Scientist: The target is a HicA family toxin, part of an addiction module from candidate phyla bacteria, and the binder is a nanobody.

Target sequence: MPRITPIHWRKLLKVLEMEGAIVVGQTGDHIELKKPGAIRRLVVPRYKNIPVFIIENNLKTAGISRQRYFELLRKV

Starting nanobody: DVQLVESGGGSVQAGGSLRLSCAASGKNFRIKDMGWFRQAPGKEREGVAAGFYRPGVAYYADSVKGRFTVSLDNAENTVYLQMNSLKPEDTALYYCAAWVGKPDDDDDEGEIAYWGQGTQVTVSS

Co-folded model of the target and the binder:
Amino acid sequence: MPRITPIHWRKLLKVLEMEGAIVVGQTGDHIELKKPGAIRRLVVPRYKNIPVFIIENNLKTAGISRQRYFELLRKV
Amino acid sequence: DVQLVESGGGSVQAGGSLRLSCAASGKNFRIKDMGWFRQAPGKEREGVAAGFYRPGVAYYADSVKGRFTVSLDNAENTVYLQMNSLKPEDTALYYCAAWVGKPDDDDDEGEIAYWGQGTQVTVSS
């Protein structure tokens, strides 16, 4: 079973966009996205290596399963 | 350079509370974000909480969600971690971390550039 590991913020952003999230703004060094059906906005910090717990929080909010995440990650 | 100094660690009984703080000091730096990581004996260092520039947006590890609260004092470059309902598995060395960056640089992406020395939290059953 593959482990989620830190990734570049651009990769996480792309994964979220591929699942229907739309960039709606940027506050400082943080990119904000809105996804239909999500209960709150998604926030992607512009980090070279986003820590796993931040990735997991974004996936949970976006309703992206672990399996789907890895499928998307291969395409970014 | 930036120095990070943690405080507030200690020993408590299970169910207890502690409040950690970490102050950043130094010259010619811009703190993007601050957060907390921890390392228990024999385990890898793991992320615990990160507080972002925007109020009301914070990320937590699943194991601490609902029990820990991170907050930032941007004016003082200080991050806090309020730890409630502590469990023995929360026992670890807690590290403050800071993401720093430079404005005006396309490659100025945040990364953890500075770590504190750590403050020990011990929770007995």

Numbering each chain sequentially, where is the site?

Colleague: It spans the target's helices (Trp9, Phe53, Ile54), strands (His30, Glu32, Val43, Pro45) and loops (Asp29, Arg46, Tyr47, Lys48, Pro51). All the structures and binding effects we discuss are computed predictions, not measurements.

Scientist: How does Phe52 to Tyr, in the binder's CDR2, fare against the starting design?

Colleague: It is predicted to fare better, and is carried forward. Phenylalanine rests against the target's His30 and Pro45. Tyrosine keeps His30, trades Pro45 for Val43 and hydrogen-bonds to the target's Glu32. The hydroxyl may suit this partly polar surface.

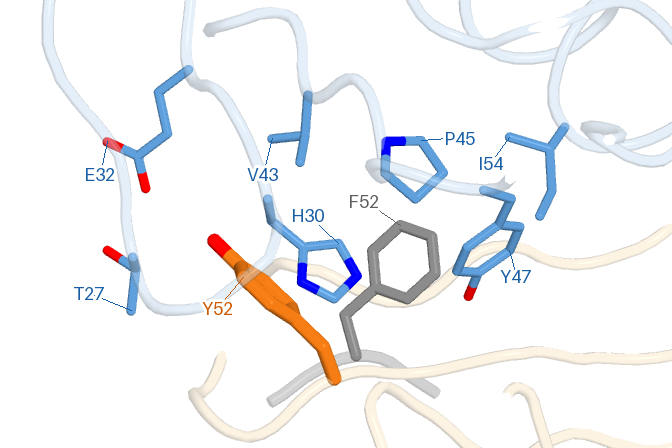
Phe52 to Tyr, with the old side chain gray, the new one orange, and target residues including His30, Glu32 and Val43 blue. Here and below, any dashes link polar atoms that lie close in one sampled model; the text goes by what most predictions agree on, which may be fewer bonds.

Scientist: Is Tyr59 to Met, also in CDR2, an upgrade over the best design so far?

Colleague: No, it's a predicted downgrade. Tyrosine lies against the target's Val43, Pro45, Phe53 and Ile54 and hydrogen-bonds to the Val43 backbone. Methionine keeps much of the hydrophobic contact but loses Pro45 and that bond, suggesting that greasiness alone isn't enough.

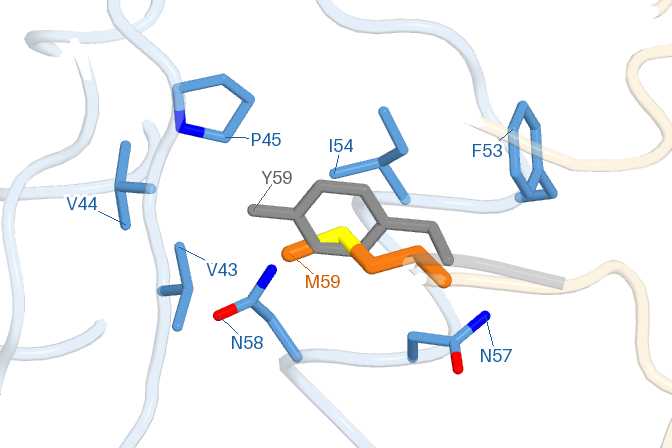
Tyr59 to Met, with the target's Val43, Pro45, Phe53 and Ile54.

Scientist: How do Asp106 to Pro and Asp107 to Gly, together in CDR3, alter the interaction?

Colleague: The modelled interaction is diminished. The binder's Asp106 loses its backbone hydrogen bond to the target's Arg46, and Asp107 its salt bridge with the target's Arg10. Proline makes no lasting contact, and glycine only grazes Arg46. Removing acids beside a basic surface may hurt, though both substitutions could also reshape the loop.

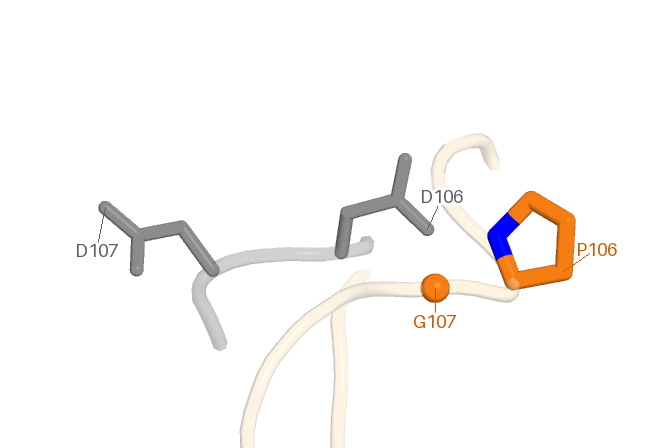
Asp106 to Pro and Asp107 to Gly, with the old binder laid onto the new pose and no target residue close enough to draw.

Scientist: Tell me what Ala50 to Tyr, in CDR2, does to affinity.

Colleague: It lowers predicted affinity sharply. Alanine only brushes the target's Tyr47, Phe53 and Ile54, and with tyrosine the binder can't be placed reliably. The ring is probably too large for that space.

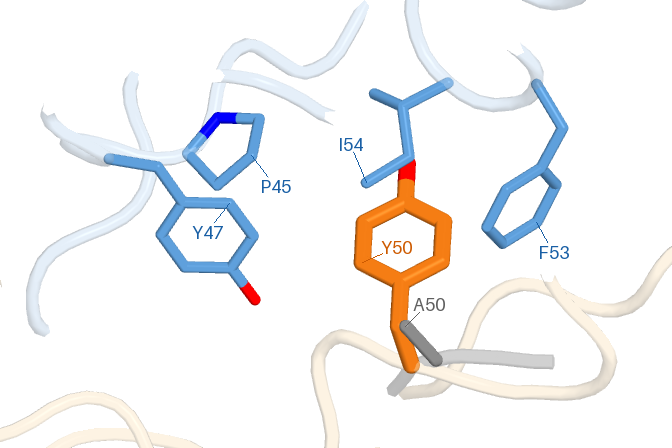
Ala50 to Tyr, with the target's Tyr47, Phe53 and Ile54.

Scientist: How does a trial combining Arg30 to Thr and Asp33 to Gln, in CDR1, fare?

Colleague: Far worse in the prediction, with no trustworthy arrangement of the complex. The binder's Arg30 forms a salt bridge with the target's Asp29, and its Asp33 hydrogen-bonds to the target's His30 and Tyr47. Both charges disappear at once, so the blame can't be divided.

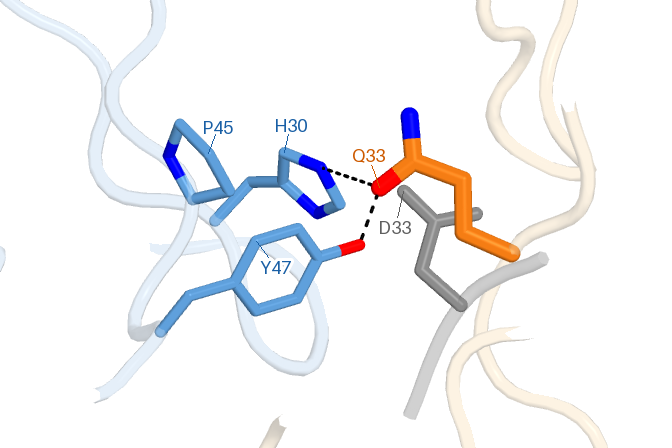
Asp33 to Gln, with the target's His30, Pro45 and Tyr47.

Scientist: Is Trp99 to Thr, in CDR3, an upgrade?

Colleague: No, it's a large predicted downgrade. Tryptophan covers the target's Tyr47 and Pro51, while the threonine variant finds no dependable placement. A small side chain presumably can't replace that broad ring.

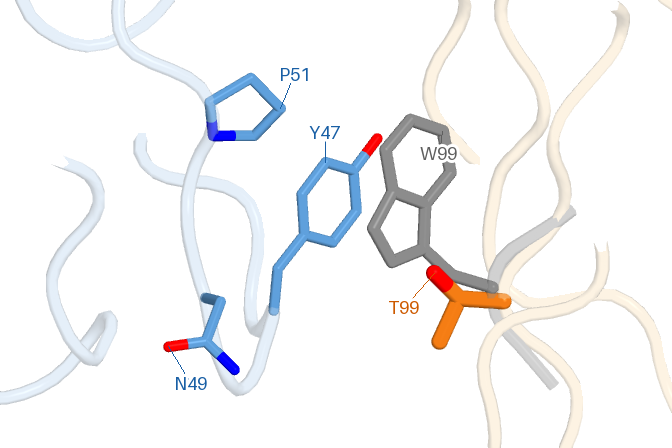
Trp99 to Thr, laid onto the earlier design's pose, with the target's Tyr47 and Pro51.

Scientist: How do Lys32 to Arg in CDR1 and Gly110 to Pro in CDR3 alter the interaction?

Colleague: It is predicted to be enhanced, and both are kept. Lysine touches the target's Asp29 and hydrogen-bonds to its Arg46 backbone; arginine instead forms a salt bridge with Asp29, as the binder's Arg30 loses its own. Where glycine has no steady partner, proline meets Asp29 and makes a backbone hydrogen bond with the target's Lys48. Proline may stiffen the loop, but neither substitution is tested alone.

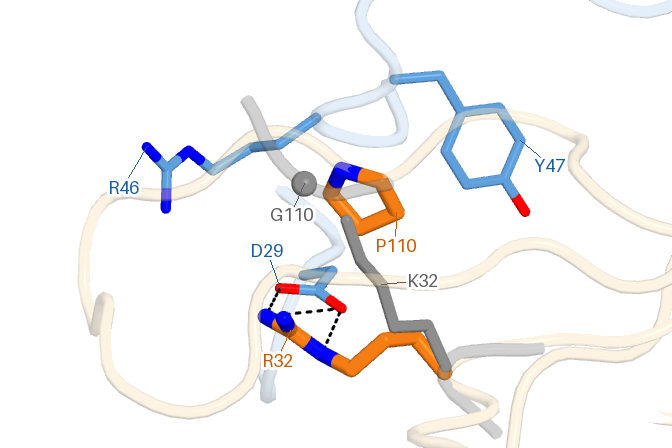
Gly110 to Pro and Lys32 to Arg, with the old binder laid onto the new pose and the target's Asp29, Arg46 and Tyr47.

Scientist: What does Asp107 to Glu, in CDR3, do to affinity?

Colleague: It leaves predicted affinity about unchanged, so aspartate stays. In this design, aspartate makes a backbone hydrogen bond with the target's Arg46, which glutamate hardly reaches. The charge is preserved, and that bond appears dispensable.

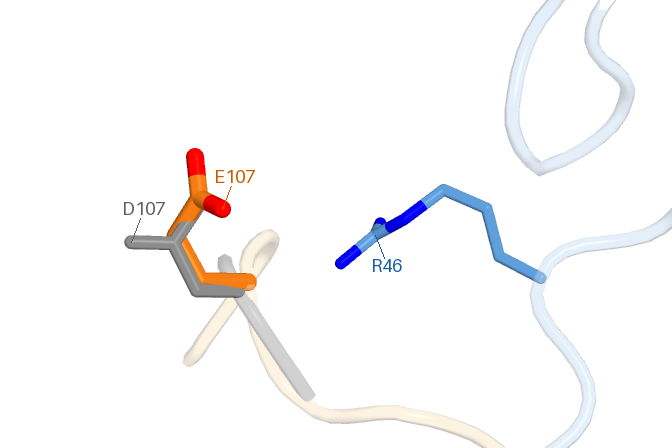
Asp107 to Glu, with the target's Arg46.

Scientist: How does Tyr52 to Leu fare against the best design so far?

Colleague: It is expected to fare worse. Here tyrosine leans on the target's His30, whereas leucine holds no steady contact. The binder's Tyr59 also loses His30, although it regains its bond to the target's Val43 backbone. Leucine may fit this spot poorly.

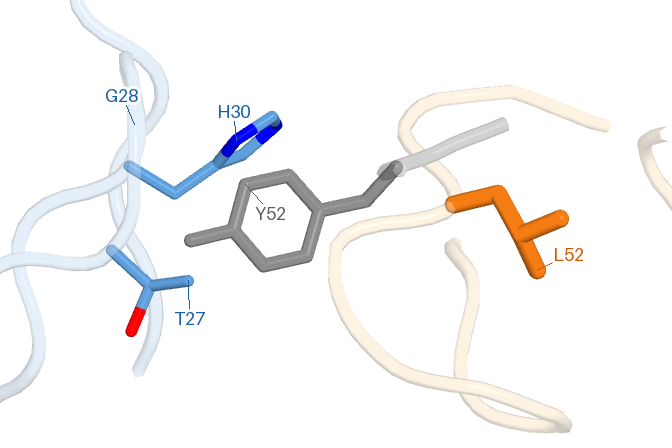
Tyr52 to Leu, with the target's Thr27, Gly28 and His30.

Scientist: Is Tyr52 to Thr an upgrade?

Colleague: No, it's a predicted sideways move, and tyrosine stays. Threonine keeps the contact with the target's His30, so a ring seems unnecessary. Tyrosine and threonine both carry a hydroxyl, which phenylalanine and leucine lack, but threonine shows no hydrogen bond to the target to confirm that explanation.

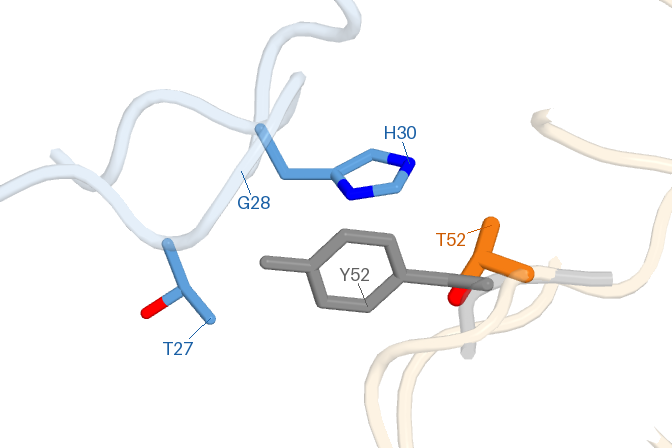
Tyr52 to Thr, with the target's Thr27, Gly28 and His30.

Scientist: How do Tyr59 to Lys and, in CDR3, Glu109 to Asp alter the interaction?

Colleague: It is greatly diminished in the model. Lysine keeps the target's Val43 and Ile54 and bonds to its Asn57, but gives up tyrosine's contacts with His30, Pro45 and Phe53. Aspartate retains glutamate's hydrogen bonds to the target's His8 and Trp9, while the salt bridge moves from Arg10 to Arg46. I suspect the charged lysine on a hydrophobic patch, though this trial can't separate the two.

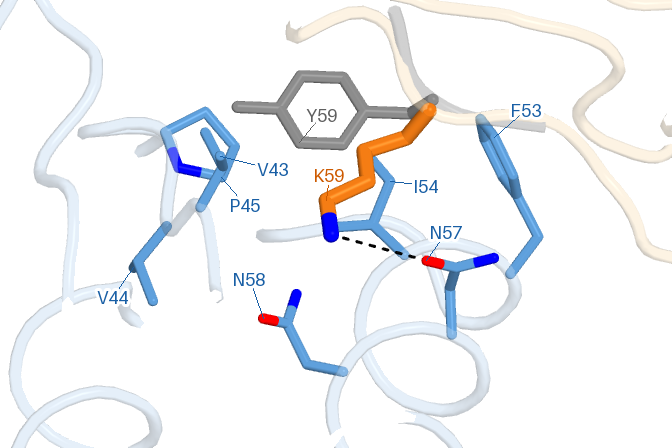
Tyr59 to Lys, with the target's Val43, Pro45, Phe53, Ile54 and Asn57.

Scientist: What do Ala50 to Ile and Pro55 to Ala, both in CDR2, do to affinity?

Colleague: They raise predicted affinity and are carried forward. The binder's Ala50 scarcely reaches the target's Phe53, whereas isoleucine sits against both Phe53 and Ile54, plausibly filling a space too tight for tyrosine. Ala55 touches the target's Glu32, where proline has no stable contact. The binder's Tyr52 also gains a hydrogen bond to the target's Tyr47, while the binder's Arg54 loses its salt bridge with Glu32. The credit belongs to the pair.

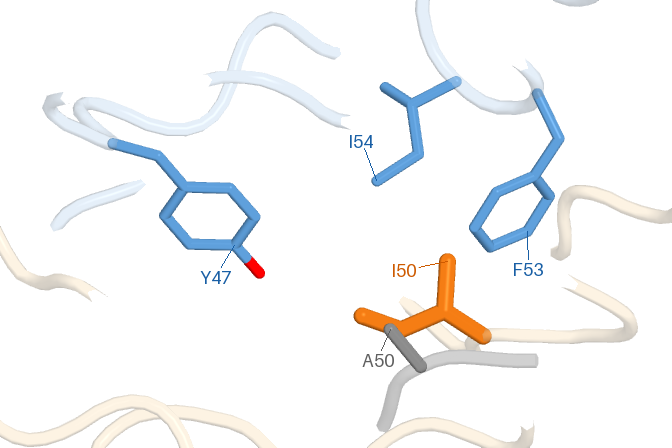
Ala50 to Ile, with the target's Tyr47, Phe53 and Ile54.

Scientist: How does Ala55 to Lys with Trp99 to Phe fare?

Colleague: It is predicted to fare far worse. Lysine touches the target's Thr27 in place of Glu32, forming no salt bridge. Phenylalanine keeps the target's Tyr47 but loses tryptophan's contact with Pro51. The smaller ring may fall short, though the lysine could contribute too.

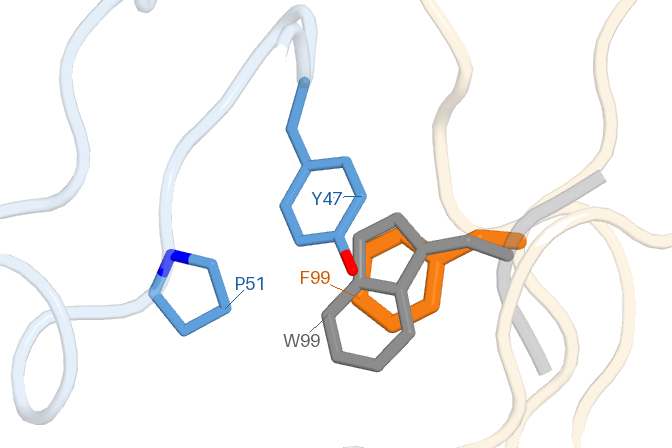
Trp99 to Phe, with the target's Tyr47 and Pro51.

Scientist: Is Glu109 to Asp an upgrade on its own?

Colleague: No, the prediction is a sideways move, so glutamate stays. Aspartate still hydrogen-bonds to the target's His8 and Trp9 and touches Lys48, but drops the Arg10 salt bridge, apparently at little cost. That points further toward Tyr59 to Lys as the earlier problem, although the surrounding design now differs.

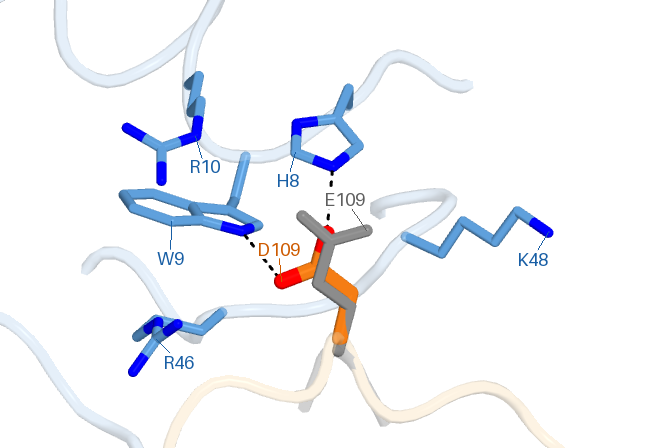
Glu109 to Asp, with the target's His8, Trp9, Arg10 and Lys48.

Scientist: How do Tyr52 to Leu and Glu109 to Ser together alter the interaction?

Colleague: The computed interaction is diminished. Leucine keeps tyrosine's contacts with the target's His30, Val43 and Pro45, but cannot hydrogen-bond to Tyr47. Serine retains only the target's Lys48, losing His8, Trp9 and Arg10. Those lost polar contacts may matter, but leucine alone is already unfavorable in an earlier design, so serine's share is uncertain.

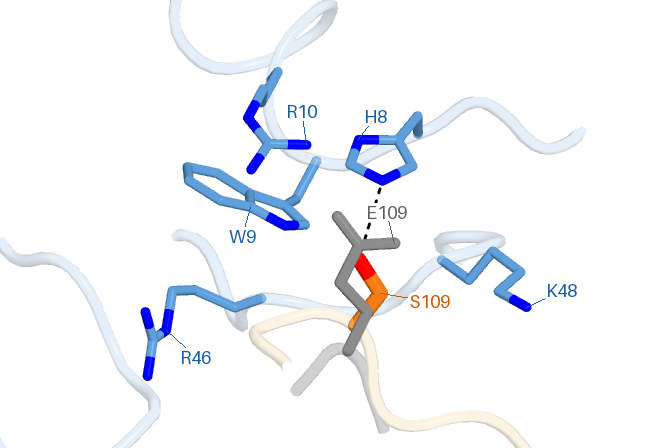
Glu109 to Ser, with the target's His8, Trp9, Arg10 and Lys48.

Scientist: What do Arg32 to Ser and Trp99 to Ala do to affinity?

Colleague: They lower predicted affinity steeply. Serine replaces arginine's salt bridge to the target's Asp29 with a hydrogen bond, though the binder's Arg30 takes up the bridge. Alanine touches the target's Tyr47 but not Pro51. That fits the other tryptophan replacements, without clearing the serine.

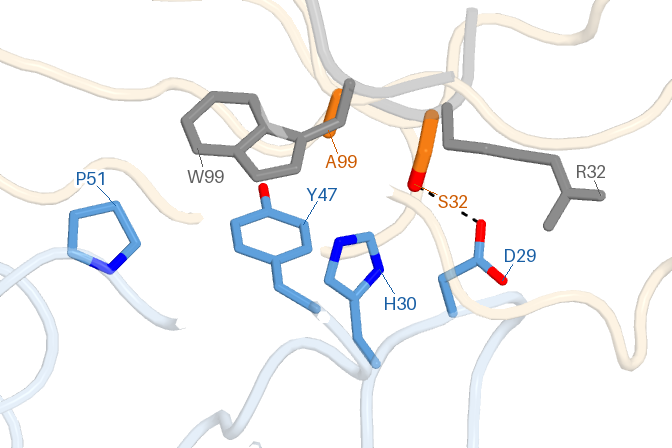
Trp99 to Ala and Arg32 to Ser, with the target's Asp29, Tyr47 and Pro51.

Scientist: How does Asp33 to Thr, in CDR1, fare?

Colleague: It is predicted to fare far worse. Aspartate nestles against the target's His30 and Tyr47, hydrogen-bonding to both, and with threonine no credible complex emerges. Taken with the glutamine trial, this suggests that a neutral polar group can't stand in for the carboxylate.

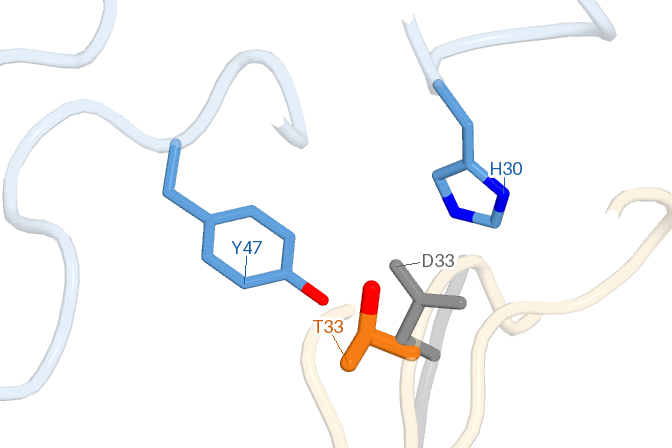
Asp33 to Thr, laid onto the earlier design's pose, with the target's His30 and Tyr47.

Scientist: Which design is best overall?

Colleague: The one carrying Lys32 to Arg, Ala50 to Ile, Phe52 to Tyr, Pro55 to Ala and Gly110 to Pro. It is predicted to bind far better than the start, with a confidently modelled interface.

Final nanobody: DVQLVESGGGSVQAGGSLRLSCAASGKNFRIRDMGWFRQAPGKEREGVAIGYYRAGVAYYADSVKGRFTVSLDNAENTVYLQMNSLKPEDTALYYCAAWVGKPDDDDDEPEIAYWGQGTQVTVSS

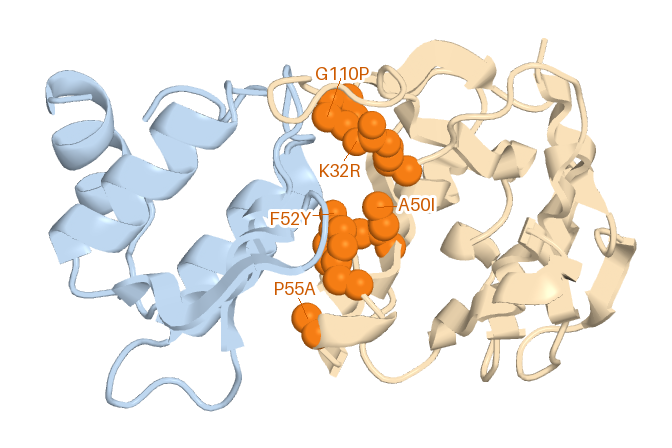
The whole final complex, with the target pale blue, the binder pale orange and the side chains that differ from the start as orange spheres.

Scientist: So what does this target want from a binder?

Colleague: The predictions favor the binder's Asp33 bonding to the target's His30 and Tyr47, its Trp99 spanning the target's Tyr47 and Pro51, and its Tyr59 bringing both ring and hydroxyl to the patch around the target's Val43 and Ile54.

Around those, they favor tyrosine or threonine at binder position 52 and either acid at 109, facing the target's His8 and Trp9. Ile50, against the target's Phe53, is favored together with Ala55. Likewise Arg32, beside the target's Asp29, is favored together with Pro110.

On the binder, they argue against tyrosine at 50, leucine at 52, methionine or probably lysine at 59, replacing Asp106 and Asp107 with proline and glycine, and above all shrinking Trp99 or neutralizing Asp33.